# Side-chain replacements in a nanobody against a DUF4240 protein

The target was a DUF4240 domain-containing protein from Caulobacteraceae.

Target sequence: MSDAVFWAIVDRSAARADDPDAQLEALRTELEALDAESVAGFIRAFEGQMDRAYSWELWGAGYVAYGGMSDDGFVYFRRWLISRGRADFERLLASPDDLPLLVPTDAEGLEFEEFAYVAVDLWSEKTGDQDPPFGLAADGLGTEPRGRPFQEDPAALAQRYPKTWARFGERPLG

Starting nanobody, numbered sequentially along the chain: QVQLQESGGGLVQAGGSLRLSCAASGNFFRYSIMGWYRQAPGKEREFVAAIYGQFITKYADSVKGRFTISRDNAKNTVYLQMNSLKPEDTAVYYCASRRTRYWGQGTQVTVSS

The predicted pose of the binder on its target:
Amino acid sequence: MSDAVFWAIVDRSAARADDPDAQLEALRTELEALDAESVAGFIRAFEGQMDRAYSWELWGAGYVAYGGMSDDGFVYFRRWLISRGRADFERLLASPDDLPLLVPTDAEGLEFEEFAYVAVDLWSEKTGDQDPPFGLAADGLGTEPRGRPFQEDPAALAQRYPKTWARFGERPLG
Amino acid sequence: QVQLQESGGGLVQAGGSLRLSCAASGNFFRYSIMGWYRQAPGKEREFVAAIYGQFITKYADSVKGRFTISRDNAKNTVYLQMNSLKPEDTAVYYCASRRTRYWGQGTQVTVSS
């Protein structure tokens, strides 16, 4: 599945980003119309975008916003970012400190664990295979994130992520 | 308001089986992560199992291979099949949706040795 087709599907679901359950339903509706091979293609494209977002710079922005972010938290954060659509995804990859500009004022969290499950559950339904060959929670397939690790002390975080720190540093979501 | 109602608890001998049910109301149930949690006296509530859709399941290590979570979307019901029960499984079992703040009354499971 091409990136253009992948993002067209995700972007249509993002019309319902105001309601996570409605967005999950919209994504499922898009994928139900596809055959199992095309759903597998979507899952592979999703995994590719997760890998593109696997960087220390992006993790650090999420870390500031949450007041800490575990390995699992970073997986769910990247799924959330994909769910926002192509424009937000590409913007944050290019400029991780733009995160506060993408987060709604009433946001309660930046994690969307279920967003990756829709396609895999549907693939299992279409094929009858309950042991899918896809990595849902695996980070980088055992590799380190790209870039340079961030320092965890508040002064270093505020210096590296000044916009994110200004909104979340003393009032994190997590 | 979403309501969750647990049932199927009881007294059972070690090695026995029980099947818990959780009836859910509301249209969003089919796309929510549904889970089972348990609380033994004097302990914190702990995760047991979760399901998304029909095929995405997770289990606490202490119950893997003995417990099976499943759901019936037509009945808006989630099940926990508990096999090879042990005295340490004794607890009140609660059903929850990931997005709800409500825990039901729970259902008591007591496993005698």

Nothing was measured in the laboratory: all structures and outcomes were computational predictions.

## 1. F55Y+I56V

Both replacements lay in the binder's CDR2. Phe55 had rested against the target's Asp121, Ser124, Glu125 and Gln130, with a backbone hydrogen bond to Asp121, while Ile56 had touched Tyr117, Val120 and Asp121. For this mutant, the predicted strength of binding grew, and it became the incumbent.

Tyr55 kept every contact except Gln130, and Val56 kept all three. Elsewhere, the binder's Tyr31 gained a hydrogen bond to the target's Glu25, and Arg99 left the target's Pro20. These conservative changes may have let the binder settle better, though neither could be credited alone.

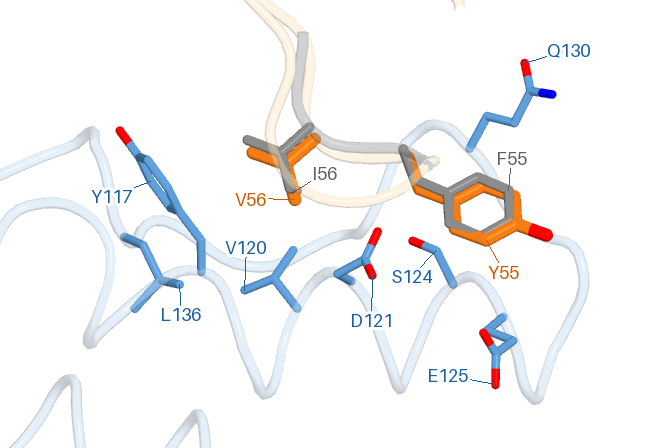
F55Y+I56V beside target Tyr117, Val120, Asp121, Ser124 and Glu125, with old side chains gray, new ones orange and target residues blue. Only one of the repeated predictions is pictured each time, with dashes for its possible hydrogen bonds; the text goes by what most predictions agree on, which may be fewer bonds.

## 2. Y31H+G53H

In CDR1, Tyr31 had lain against the target's Leu24 and Glu25, hydrogen-bonding to the latter. Gly53 in CDR2 had only grazed Asp121. Y31H+G53H was a large predicted loss for binding.

No reliable bound arrangement emerged. Histidine may have been too short to stand in for tyrosine, or too bulky to replace glycine.

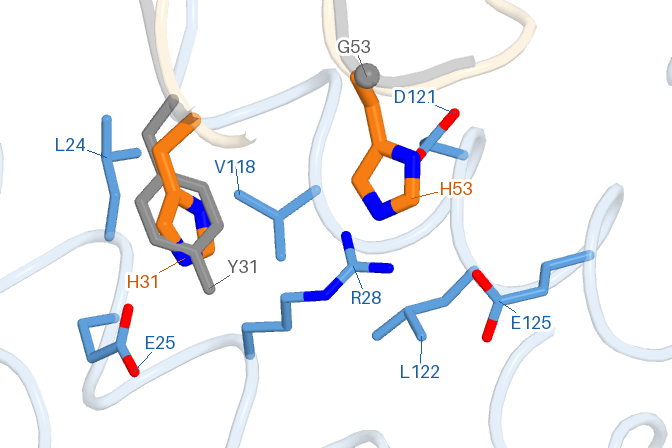
Y31H+G53H overlaid on the earlier design's pose, with target Leu24, Glu25, Arg28 and Asp121.

## 3. F28L+Y55G

Phe28 in CDR1 had made marginal contact with the target's Asp21, whereas Tyr55 had covered Asp121, Ser124 and Glu125. Carrying F28L+Y55G, the binder formed a far weaker modelled interaction than the incumbent did.

Its placement was uncertain. Since Phe28 had touched so little, suspicion fell on Gly55, which removed an entire ring and could have loosened the backbone that bonded to Asp121.

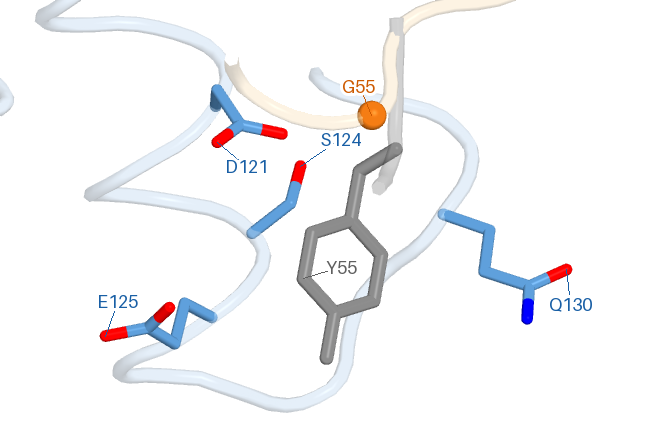
Y55G overlaid on the earlier design's pose, with target Asp121, Ser124, Glu125 and Gln130.

## 4. Y52M+Q54Y

Tyr52 in CDR2 had sat against the target's helical Glu114, Tyr117, Val118 and Asp121, and the backbone of Gln54 had hydrogen-bonded to Asp121. This mutant was predicted to bind much less strongly than the incumbent.

The prediction settled on no dependable complex. Flexible methionine plausibly failed to reproduce the flat ring at position 52, although Tyr54 might also have disturbed the loop.

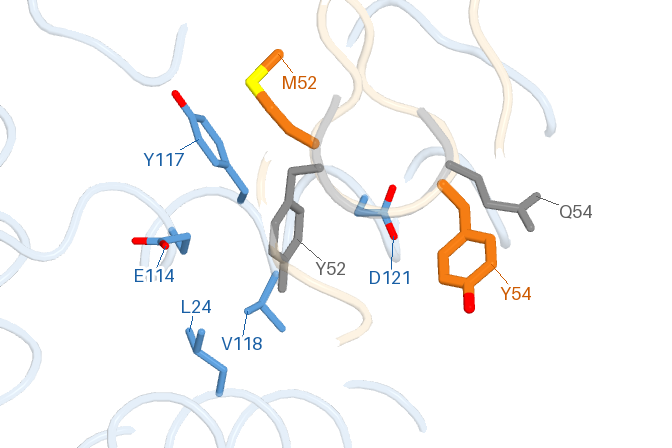
Y52M+Q54Y with target Glu114, Tyr117, Val118 and Asp121.

## 5. Y52I+R99W

The next mutant replaced the same Tyr52 together with Arg99, a CDR3 residue that had formed salt bridges with the target's Asp21 and Glu114. Incorporating Y52I+R99W sharply reduced the expected affinity.

No trustworthy contacts could be assigned. Branched isoleucine was a poor copy of a ring, and neutral tryptophan could not replace the charge between two carboxylates, so either might have been responsible.

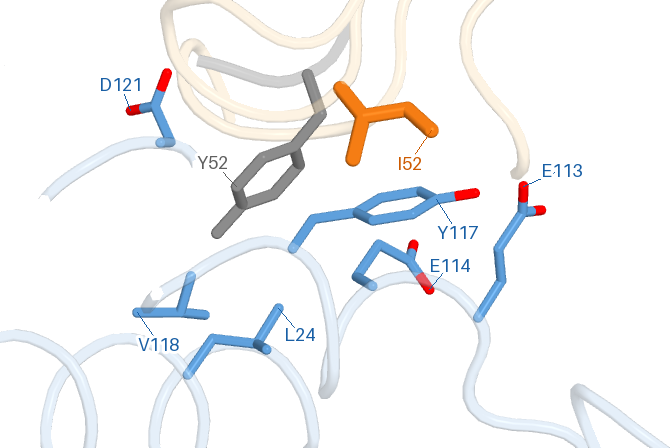
Y52I overlaid on the earlier design's pose, with target Glu114, Tyr117, Val118 and Asp121.

## 6. I33M+Y52F

Ile33 in CDR1 had contacted the target's Glu113, Glu114 and Tyr117, adjoining the patch beneath Tyr52. According to the prediction, I33M+Y52F made the binder better at holding the target, and both replacements were carried forward.

Met33 and Phe52 retained their predecessors' partners. The binder's Phe29 now reached the target's Asp21, Leu24 and Glu25, while Tyr31 lost its contact and hydrogen bond with Glu25. The ring at 52 evidently did not need its hydroxyl, and a more pliable residue at 33 may have eased the fit, but their contributions were not separated.

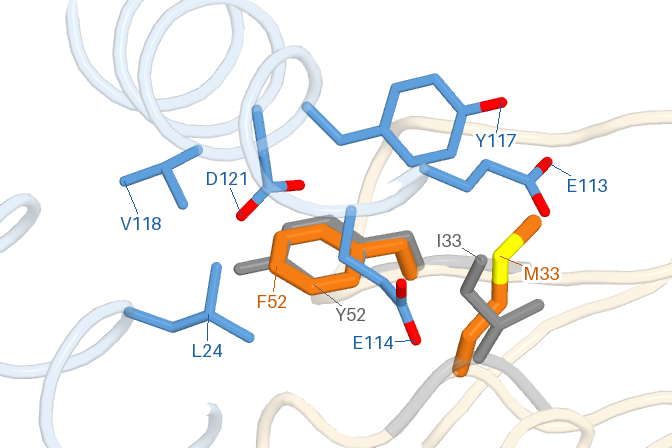
I33M+Y52F with target Glu113, Glu114, Tyr117, Val118 and Asp121.

## 7. G53V+V56F

Both replacements enlarged CDR2 residues. Gly53 had brushed the target's Asp121, and Val56 had nestled against Tyr117, Val120 and Asp121. For this mutant, the computed strength of binding shrank greatly.

The binder could not be placed with confidence. Crowding was a reasonable explanation: position 56 had accepted isoleucine and valine but might not hold a ring, and position 53 might have no room for branching.

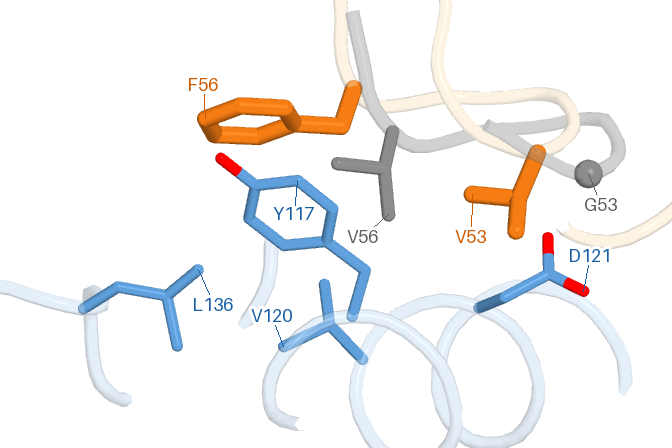
G53V+V56F with target Tyr117, Val120 and Asp121.

## 8. F52M+Y55R

Phe52 had contacted the target's Glu114, Tyr117, Val118 and Asp121. Tyr55 had spanned Asp121, Ser124, Glu125 and Gln130. F52M+Y55R was a heavy loss for predicted binding.

No convincing binding mode was found. Arginine might have seemed suited to the nearby acids, but any attraction apparently failed to compensate for removing both rings.

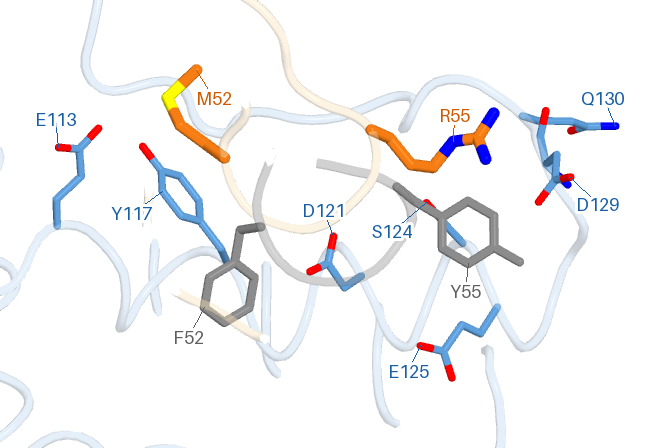
F52M+Y55R with target Glu113, Tyr117, Asp121, Ser124 and Glu125.

## 9. F52W+R99S

Here Phe52, on the patch around the target's Tyr117 and Val118, was enlarged and Arg99 shortened. The arginine had bridged Asp21 and Glu114 and leaned on Pro20 and Phe112. Carrying these replacements, the binder had a predicted interaction far weaker than the incumbent's.

Its position remained unresolved. Serine could supply neither the reach nor the charge of arginine, which left open whether tryptophan was itself too large.

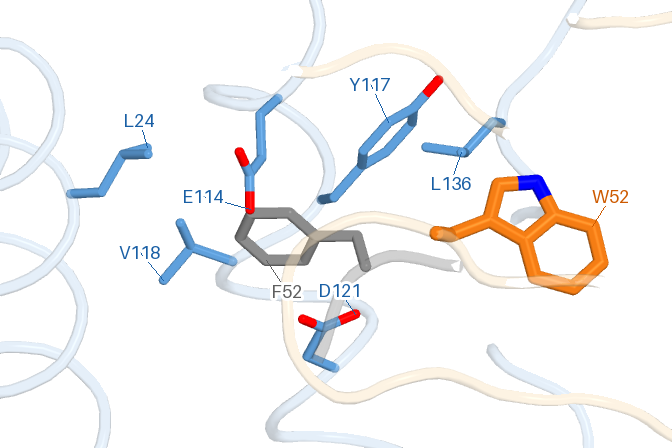
F52W with target Leu24, Glu114, Tyr117, Val118 and Asp121.

## 10. K58E+R99P

Lys58 in CDR2 had formed a salt bridge with the target's Glu113 and a hydrogen bond with Tyr76, while Arg99 had paired with Asp21 and Glu114. The mutant bound much less strongly than the incumbent in the prediction.

No credible interface remained. Two positive charges had been removed from an acidic surface and a negative one added, probably turning attraction into repulsion. Proline may also have distorted CDR3.

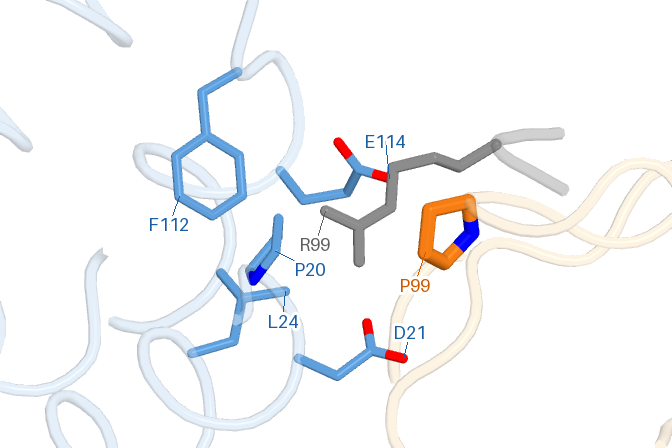
R99P overlaid on the earlier design's pose, with target Pro20, Asp21, Phe112 and Glu114.

## 11. F29T+S32T

In CDR1, Phe29 had touched the target's Asp21, Leu24 and Glu25, whereas Ser32 had made no consistent contact. Incorporating F29T+S32T boosted the predicted affinity, and the mutant became the incumbent.

Neither threonine engaged the target steadily. Instead, the binder's Arg30 formed a salt bridge with the target's Glu25 and lay against its Arg28, despite their like charges. The benefit therefore seemed indirect, perhaps from a rearranged CDR1, and could not be assigned to one replacement.

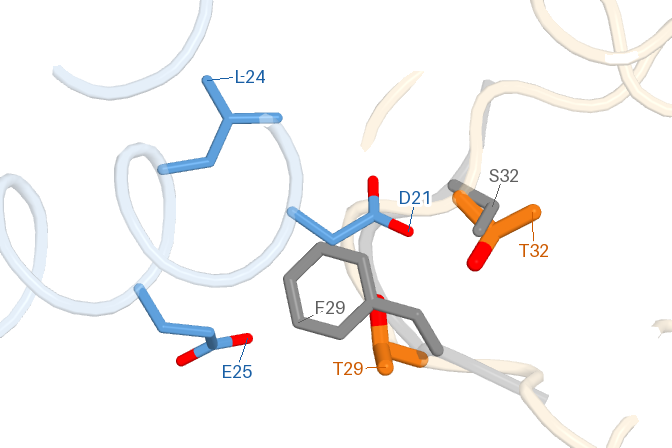
F29T+S32T with target Asp21, Leu24 and Glu25.

## 12. Y31R+F52W

Tyr31 had by now been contacting the target's Leu24, Glu25, Arg28 and Val118, with a hydrogen bond to Arg28. Phe52 had added Leu24 to its earlier partners. According to the prediction, Y31R+F52W made the binder far worse at holding the target.

The complex was poorly defined. Arg31 would have brought positive charge toward the target's Arg28 while removing a ring from Leu24 and Val118, and tryptophan may have overfilled the adjoining space.

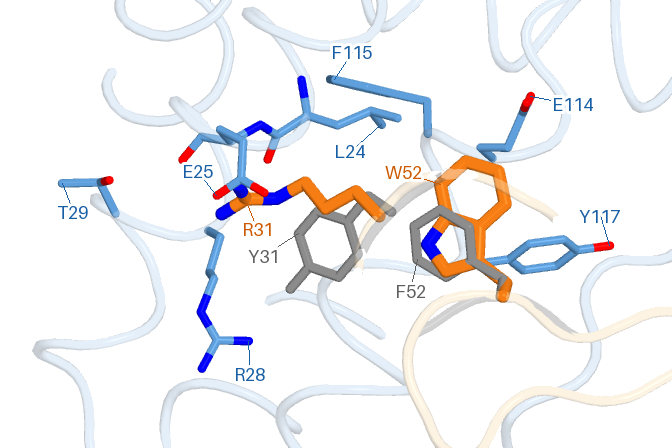
Y31R+F52W overlaid on the earlier design's pose, with target Leu24, Glu25, Arg28, Glu114 and Tyr117.

## 13. F52N+G53K

Phe52 had covered the target's Leu24, Glu114, Tyr117, Val118 and Asp121, and Gly53 had scarcely reached Asp121. For this mutant, the modelled strength of binding fell steeply.

No reliable docking resulted. Small, polar asparagine was probably ill suited to the leucine and valine, and lysine, although complementary in charge to Asp121, may have lacked room.

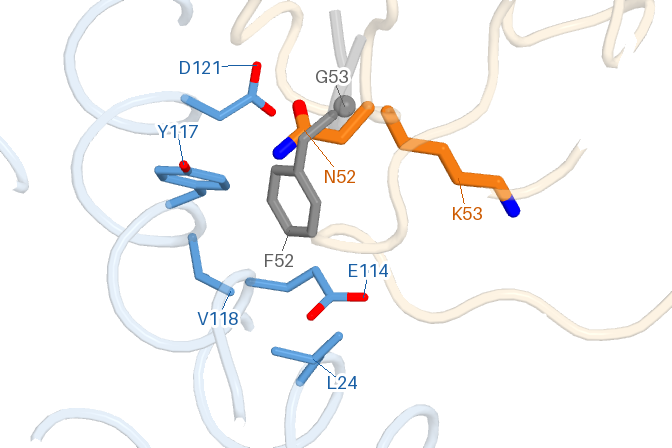
F52N+G53K overlaid on the earlier design's pose, with target Leu24, Tyr117, Val118 and Asp121.

## 14. F52Y+Y55M

This mutant restored the hydroxyl at position 52, where phenylalanine had touched five target residues. It also replaced Tyr55, which had lain over the target's Ser124 and Glu125 with its backbone bonded to Asp121. F52Y+Y55M was a large predicted loss for binding.

Tyr52 hydrogen-bonded to the target's Glu113 and touched Tyr117, but left Leu24, Glu114, Val118 and Asp121. Met55 kept the backbone bond and contacted Asp121, Ser124 and Gln130, but not Glu125. The binder's Tyr31 traded Glu125's counterpart on the other helical stretch, Glu25, for Asp121, while Met33 lost Glu113 and Val56 lost Asp121. Because Tyr52 had served in earlier incumbents, the apparent shift more plausibly reflected Met55 or the combination than tyrosine alone.

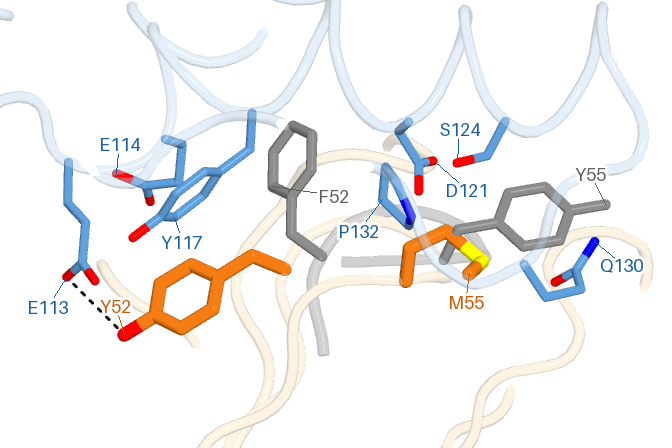
F52Y+Y55M with target Glu113, Tyr117, Asp121, Ser124 and Gln130.

## 15. Y31Q+Y55R

Tyr31 had engaged the target's Leu24, Glu25, Arg28 and Val118, and Tyr55 its Asp121, Ser124 and Glu125. Carrying Y31Q+Y55R, the binder was predicted to interact far more weakly than the incumbent.

Its orientation could not be established. Both new side chains could form hydrogen bonds, which suggested that the tyrosines had mattered for their broad, rigid surfaces.

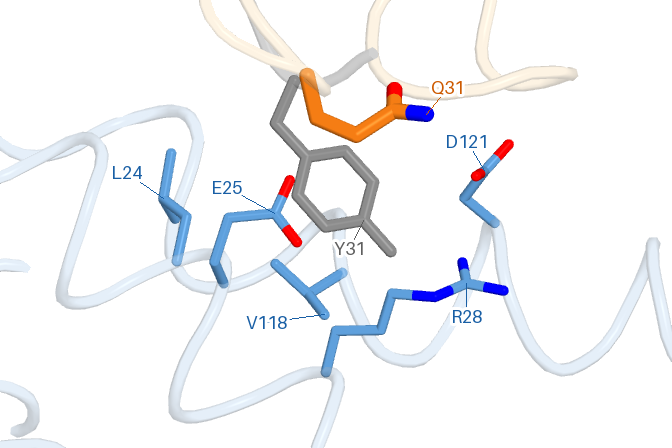
Y31Q overlaid on the earlier design's pose, with target Leu24, Glu25, Arg28 and Val118.

## The final design and the target's preferences

The best design was mutant 11, carrying F29T+S32T+I33M+Y52F+F55Y+I56V. It was predicted to bind far better than the starting nanobody, with a confidently modelled interface.

Final sequence: QVQLQESGGGLVQAGGSLRLSCAASGNFTRYTMMGWYRQAPGKEREFVAAIFGQYVTKYADSVKGRFTISRDNAKNTVYLQMNSLKPEDTAVYYCASRRTRYWGQGTQVTVSS

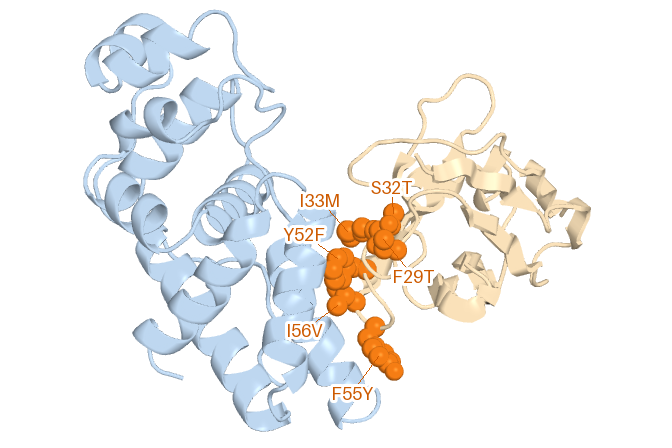
The final complex, with the target pale blue, the binder pale orange and side chains differing from the start as orange spheres.

Because replacements always came in pairs, preferences at individual positions remained inferences. On this largely helical, acidic site, the predictions favored three binder rings: Tyr31 against the target's Leu24, Glu25, Arg28 and Val118; Phe52 against Leu24, Tyr117 and Val118; and phenylalanine or tyrosine at 55 over Ser124 and Glu125. Aliphatic residues at 33 and 56 flanked the target's Tyr117, and the backbone at 54 and 55 hydrogen-bonded to its Asp121.

The predictions also favored positive charges facing the target's acids, with Arg30 at Glu25, Lys58 and Arg98 at Glu113, and Arg99 between Asp21 and Glu114. They disfavored every mutant that removed one of the three rings, put tryptophan at 52, gave Gly53 a side chain, placed phenylalanine at 56 or gave up the positive charge at 58 or 99.